Client: The target is a PqqD family protein from Parasphingorhabdus sp., possibly a single domain of it: MKVPAHIRPTADVIATKCESEIFLLNVNGERYFSLKGVGKRFWEEISKNSSVEQAIGALIGEFVVSQDVLRKDITDLCEQLLARKLVEEMPSGG

The starting antibody Fv, numbered sequentially along its heavy (H:) and light (L:) chains, is: VH: EVQLQESGPSLVKPSQTLSLTCSVTGDSSRIPIWSWIRKFPGNKLEYMGYIFKDGSTYYHPSLKSRISITRDTSKNQHYLQLSSVTTEDTATYYCANFNLQYWGEGTLVTVSA VL: DIVLTQSPATLSVTPGDSVSLSCRASQSVNRLLHWYQQKSHESPRLLIKYATIRASGIPSRFSGSGSGTDFTLSINSVETEDFGMYFCQQLDDMPFTFGGGTKLEIK

Modelled complex:
């Protein structure tokens, strides 16, 4: 699946901060998705700025992984977030 | 539809462990996180913590040294233990889901010598 | 911890009056705020979720507004069954916290 260049949290998502994790829930659902580490940081960045590339750029150097590994992890995460309707594609210009 | 019911002793002596059970009926498989809340005399509500379906927990920092939340998935029950209680732990205790949409009936626990 | 301050502490009203209850947060909680009603010897009952959405089965005379730090619960034409305690609760950051409550009582 192809990851959009710009994504944002879906309007009906709640994000509850708990120590080293963020718990995400769509207000119309009862299933929770937890993020920590890279995933938590990505969520924080994408919540401020819709650009996936800028979020990746902000995370480079924060973790002991190669840029290629980080990009694959973020791509996999984006696919999961989209499938769970926790984020949505948006036009550029965030 | 989900229904929750708290049970346990209504009177506990200081320094003992308060132990409560939350029994869940209905479609509990859809709710992965279960919470405990208490209401003190004077209408102050305190979120105590939760247990996630994988067994991981969160505890309010002020209770972290004394609290344990556990579960038995085969019985659809989760449990609260609060050790070393004092009279300041006298409260009505509730179980609830994570976003506090479903609440149990509550059980008053009095801590008294 | 995020502090929620409710005002007034008590509202004395006659059935038929319209009222507004205030909840103010010490920092932005966006729309992550619930309103509850609690009558004597009962569990809290969710009225409004996420600041503005009525919970299932809640009469239309209840409505919520606000975001960020300033939130209002409105009751149009109070009915006798509406008297009791009202609490706000934030879900933005752990631990979840509650306001001190507003008592709605008959005049």
């Amino acid at each position: 699946m192809k990851v959009p260049a710009h994504i944002r949290p879906t309007a009906d998502v709640i994000a509850t901060k708990c120590e080293s994790e963020i718990f995400l829930l769509n207000v119309n659902g009862e299933r929770y998705f937890s993020l920590k580490g890279v995933g938590k940081r990505f969520w924080e960045e994408i919540s401020k700025n819709s650009s996936v590339e800028q979020a990746i750029g902000a995370l480079i150097g924060e973790f002991v992984v190669s840029q290629d590994v980080l990009r694959k992890d973020i791509t996999d995460l984006c696919e999961q977030l989209l499938a769970r309707k926790l984020v949505e594609e948006m036009p550029s210009g965030g | 539809e989900v229904q929750l019911q708290e049970s346990g002793p209504s009177l506990v002596k200081p320094s003992q462990t308060l132990s409560l059970t939350c029994s869940v009926t209905g479609d509990s498989s859809r709710i992965p996180i279960w919470s405990w809340i208490r209401k003190f005399p004077g209408n102050k509500l305190e979120y105590m913590g939760y247990i996630f379906k994988d067994g991981s927990t969160y505890y309010h920092p002020s209770l972290k040294s004394r609290i344990s939340i556990t579960r038995d998935t085969s019985k659809n029950q989760h449990y609260l233990q609060l050790s070393s209680v004092t009279t300041e732990d006298t409260a009505t205790y509730y179980c609830a889901n994570f976003n506090l949409q479903y609440w149990g009936e509550g059980t008053l626990v009095t801590v008294s010598a | 911890d995020i502090v929620l301050t409710q005002s007034p502490a008590t509202l004395s009203v006659t059935p038929g009056d319209s009222v507004s209850l205030s909840c103010r947060a010490s920092q932005s909680v966006n729309r992550l705020l619930h309103w509850y009603q609690q009558k004597s010897h009962e569990s809290p009952r969710l009225l409004i979720k996420y600041a503005t959405i009525r919970a299932s089965g809640i009469p239309s005379r209840f409505s919520g507004s606000g975001s960020g730090t300033d939130f209002t619960l409105s009751i149009n034409s109070v009915e006798t069954e509406d008297f009791g305690m009202y609490f706000c609760q934030q879900l933005d950051d752990m631990p979840f916290t509650f306001g001190g409550g507003t008592k709605l009582e008959i005049k």

Consultant: All structures and outcomes here are computed predictions, with no laboratory measurement behind them.

Client: What does L:M94I do?

Consultant: Predicted affinity falls. In CDR-L3, L:M94 makes a backbone hydrogen bond with target K17 and rests against C18. The variant has no reliable pose, so a poor fit for branched isoleucine is only a guess. The starting design remains the reference.

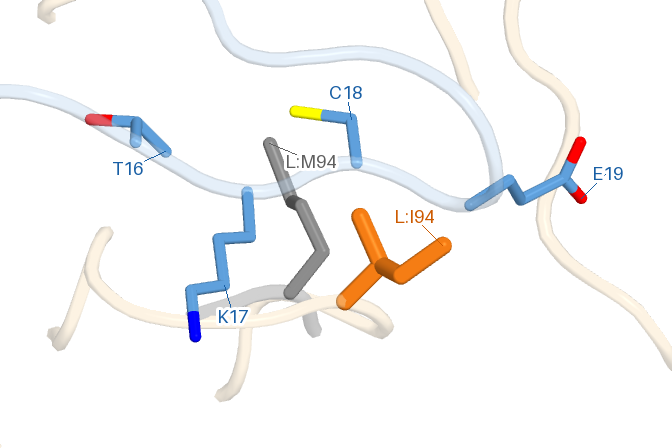
L:M94I beside target T16, K17, C18 and E19, with the old side chain gray, the new one orange and the target blue. In every panel, a dashed line is a polar contact in that particular model; the text goes by what most predictions agree on, which may be fewer bonds.

Client: What about H:N99P + L:D92E?

Consultant: Predicted affinity falls sharply. H:N99, in CDR-H3, only grazes target L25 and Y32, while L:D92 holds target K17 through a backbone hydrogen bond and a salt bridge. The variant cannot be placed with confidence, and neither edit can be singled out.

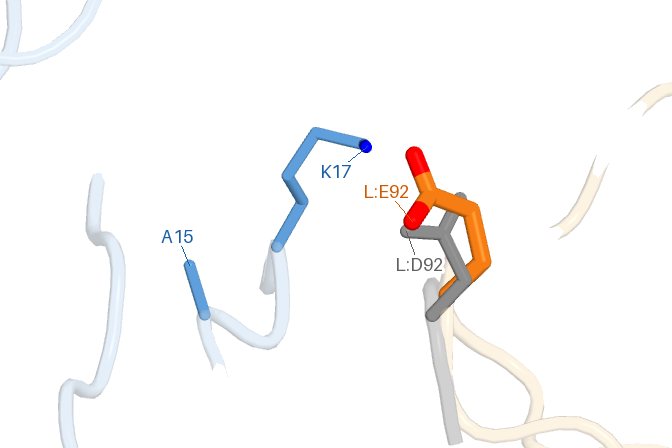
L:D92E near target A15 and K17, with the variant laid onto the earlier pose.

Client: And H:F98P + L:D93V?

Consultant: The calculation strongly disfavors the pair. H:F98 lies against target T16, F23 and Y32, and L:D93 against K17. No dependable pose emerges. Losing that aromatic ring is a plausible cause, but the valine may contribute.

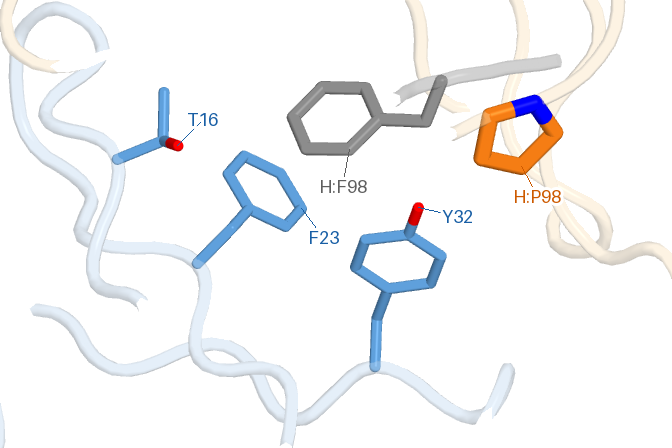
H:F98P near target T16, F23 and Y32, with the variant laid onto the earlier pose.

Client: How does L:D92W fare?

Consultant: It is predicted to bind far more weakly, again with an uncertain pose. Tryptophan cannot form the salt bridge to target K17, and its bulk may disturb the backbone pairing.

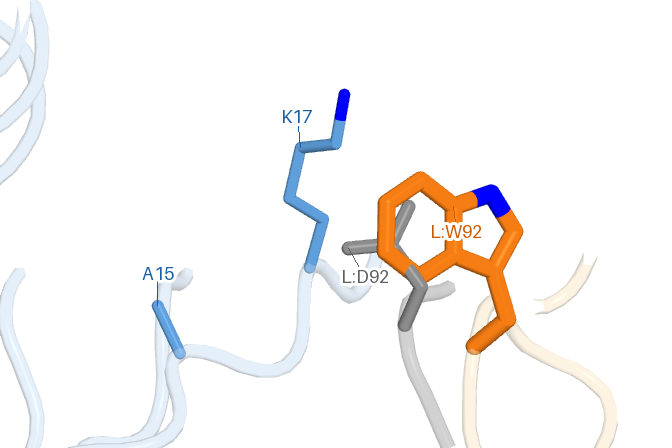
L:D92W beside target A15 and K17.

Client: What happens with H:I31F + L:L32N?

Consultant: Predicted affinity rises greatly, and this becomes the reference. In CDR-H1, isoleucine just brushes target E30, whereas phenylalanine rests against it. In CDR-L1, leucine's contact with target I14 gives way to asparagine's hydrogen bond with the A15 backbone, a natural partner for a small amide. L:Y50 also gains contact with target L25 and a hydrogen bond to Y32, while H:P32 loses Y32. This step cannot divide the credit.

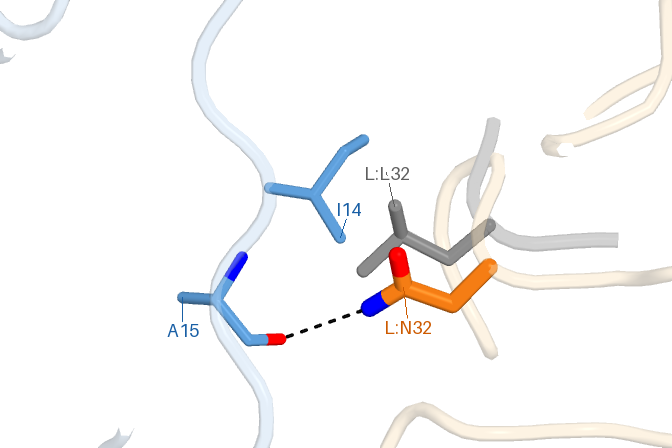
L:L32N beside target I14 and A15.

Client: What comes of L:D93Y?

Consultant: Predicted affinity stays about level. Tyrosine keeps the contact with target K17 and adds C18, but H:Y50 loses C18 and H:Y58 loses E19. The changes may cancel, and the edit is not kept.

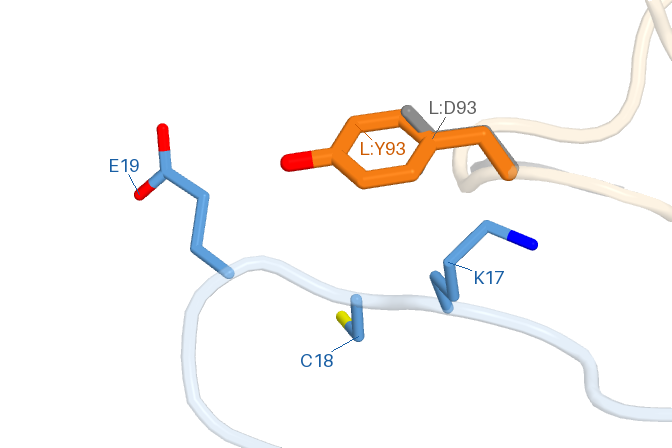
L:D93Y beside target K17, C18 and E19.

Client: What about H:N99P alone?

Consultant: It is disfavored by the calculation. Asparagine now sits against target Y32, which proline hardly reaches. H:F98 also loses target F23, suggesting that proline distorts CDR-H3. New contacts from H:F52 and L:N32 apparently do not compensate.

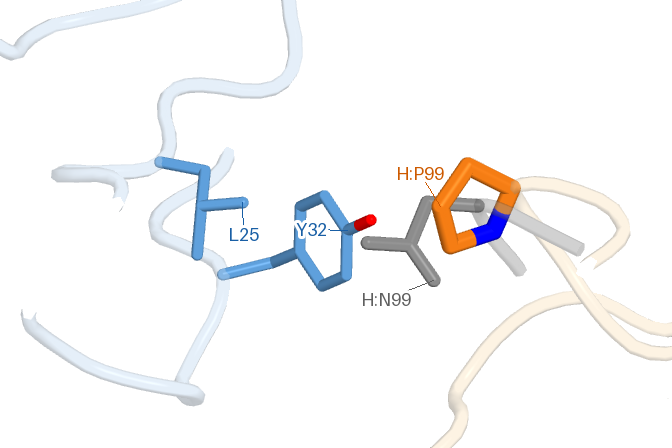
H:N99P beside target L25 and Y32.

Client: And H:P32G?

Consultant: This design is predicted to bind more tightly and becomes the reference. Neither residue touches the target steadily, but H:F52 gains contact with target F23, and H:Y102 with E30. Glycine may relax CDR-H1 and let nearby side chains settle.

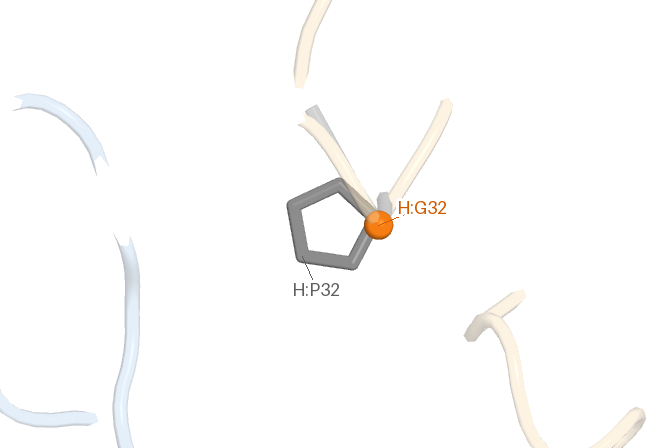
H:P32G, with no target residue close enough to be drawn.

Client: How does H:N99L + L:D92Y turn out?

Consultant: Predicted affinity drops. Leucine keeps target Y32 and adds L25. Tyrosine retains the backbone bond to target K17 and lies against that lysine, but the salt bridge is gone. L:Y50 also loses its hydrogen bond to target Y32. These polar losses may outweigh the added packing, though the edits cannot be separated.

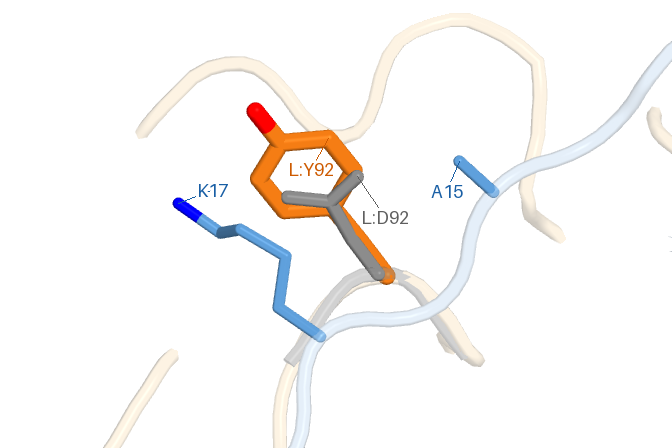
L:D92Y beside target A15 and K17.

Client: What does H:F31E + L:R31H do?

Consultant: The calculation heavily disfavors it. Glutamate only skims target E30 and R31, replacing the ring's contact with a charge that E30 may repel. L:R31 hydrogen-bonds to the backbone of target A11 and V13 and lies along I14, whereas the shorter histidine makes no steady contact. H:Y102 loses its hold on target E30 too. Either edit could be costly.

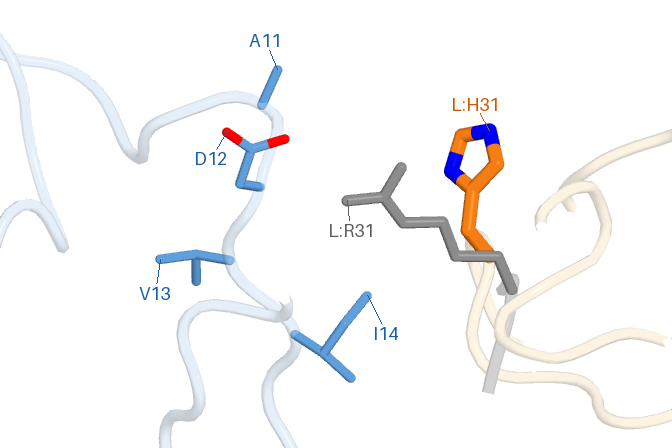
L:R31H beside target A11, D12, V13 and I14.

Client: What about L:Y50N?

Consultant: Weaker binding is predicted. This CDR-L2 tyrosine covers target I14, L25 and V27 and hydrogen-bonds to Y32. Asparagine keeps only V27 and bonds to the backbone of A11 and V13 instead. The pose shifts, and H:F98 and H:N99 lose target Y32, so the tyrosine seems to help position the antibody.

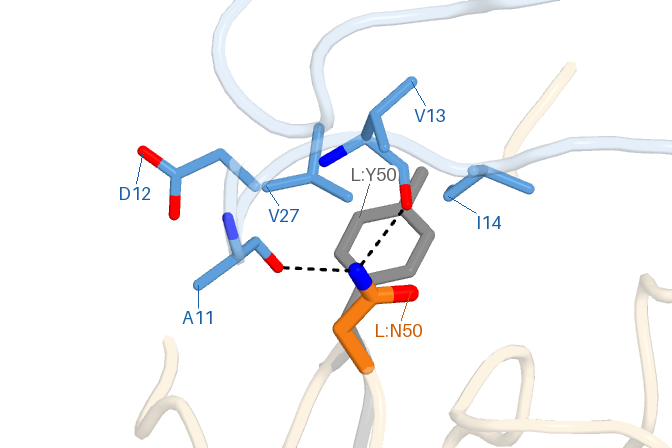
L:Y50N near target A11, D12, V13, I14 and V27, with the old binder laid onto the new pose.

Client: And H:Q101L + L:Y50M?

Consultant: Predicted affinity falls steeply. H:Q101 brushes target E30, while leucine meets N28. Methionine touches target V13, I14 and V27 but misses L25 and the Y32 hydrogen bond. Again the pose shifts, and H:F98 and H:N99 lose Y32. Hydrophobicity alone may not replace the tyrosine, though the leucine's share is unknown.

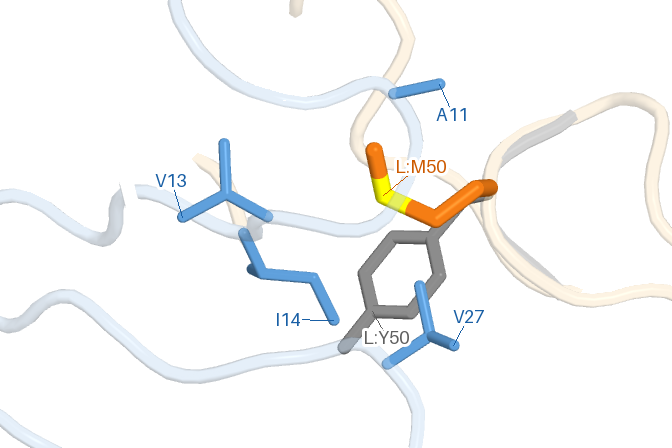
L:Y50M near target A11, V13, I14 and V27, with the old binder laid onto the new pose.

Client: What happens with H:F31I?

Consultant: The reversion is predicted to bind more weakly. Isoleucine scarcely reaches target E30, L:Y50 loses L25, and L:I53 loses V27. This isolates a benefit of phenylalanine in the current reference, perhaps because its broad ring steadies the wider interface.

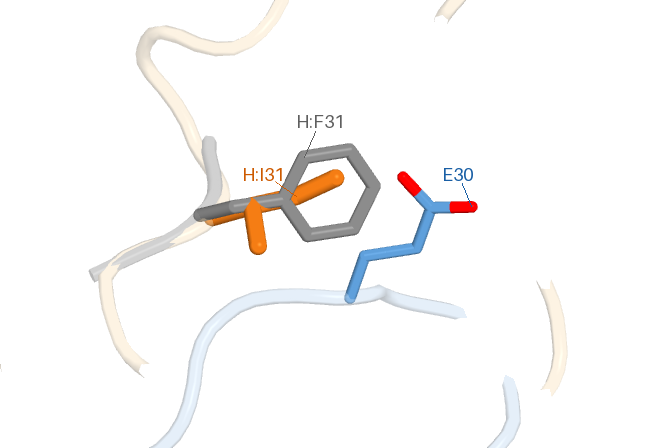
H:F31I beside target E30.

Client: How does H:S29L fare?

Consultant: The calculation disfavors it. Serine lightly touches target R31, and leucine has no steady contact. H:D27 gains a salt bridge to R31, but H:R30 loses its bridge to target E30, and H:F31 loses E30 as well. The larger side chain probably rearranges CDR-H1.

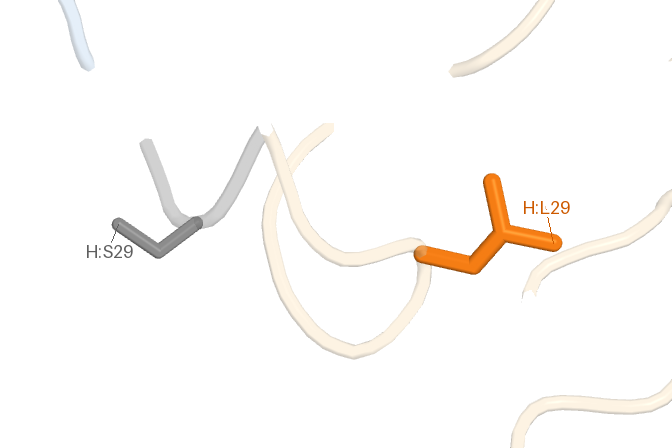
H:S29L, with the old binder laid onto the new pose and no target residue close enough to be drawn.

Client: What about L:D92E + L:D93T?

Consultant: Predicted affinity is essentially unchanged, so the reference stands. Glutamate preserves both the backbone bond and the salt bridge to target K17. Threonine replaces aspartate's contact with a hydrogen bond to the K17 backbone. Either acid seems workable at L:92 in this setting.

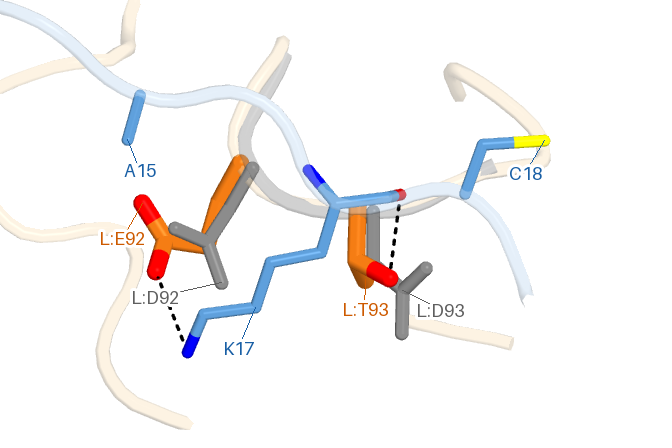
L:D92E + L:D93T beside target A15, K17 and C18.

Client: And H:Y58F?

Consultant: The calculation shows little preference, and the edit is not kept. This CDR-H2 ring still meets target C18 but loses E19, suggesting that the hydroxyl adds little.

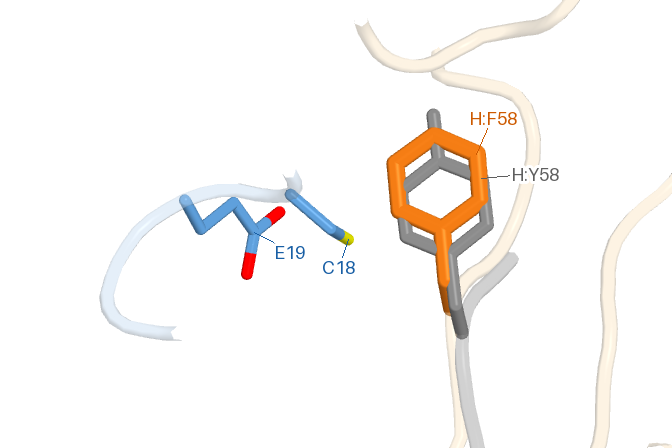
H:Y58F beside target C18 and E19.

Client: Which design is best overall?

Consultant: It carries H:I31F + H:P32G + L:L32N, has a confidently modelled interface and is predicted to bind far more tightly than the start: VH: EVQLQESGPSLVKPSQTLSLTCSVTGDSSRFGIWSWIRKFPGNKLEYMGYIFKDGSTYYHPSLKSRISITRDTSKNQHYLQLSSVTTEDTATYYCANFNLQYWGEGTLVTVSA VL: DIVLTQSPATLSVTPGDSVSLSCRASQSVNRNLHWYQQKSHESPRLLIKYATIRASGIPSRFSGSGSGTDFTLSINSVETEDFGMYFCQQLDDMPFTFGGGTKLEIK

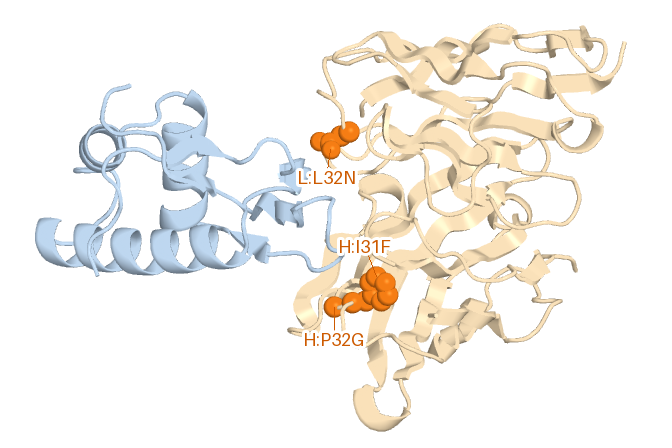
The whole final complex, with the target pale blue, the binder pale orange and side chains that differ from the start as orange spheres.

Client: What does this target want from a binder?

Consultant: The predictions favor polar partners along the target backbone from A11 to K17: arginine at L:31, asparagine at L:32 and backbone pairing from CDR-L3, with methionine at L:94 and an acid at L:92 facing K17. They favor aromatic cover for the neighboring surface, with L:Y50 across target I14, L25, V27 and Y32, and H:F98 over T16, F23 and Y32. Target E30 is best served by H:R30, H:F31 and H:Y102, with glycine at H:32 apparently helping indirectly.

L:93 and H:58 tolerate the tyrosine and phenylalanine tried there, respectively. The predictions argue against proline at H:99, leucine at H:29, tryptophan at L:92 and giving up the rings at H:31 or L:50. Proline at H:98, glutamate at H:31 and histidine at L:31 are also suspect, though each appears only with another edit.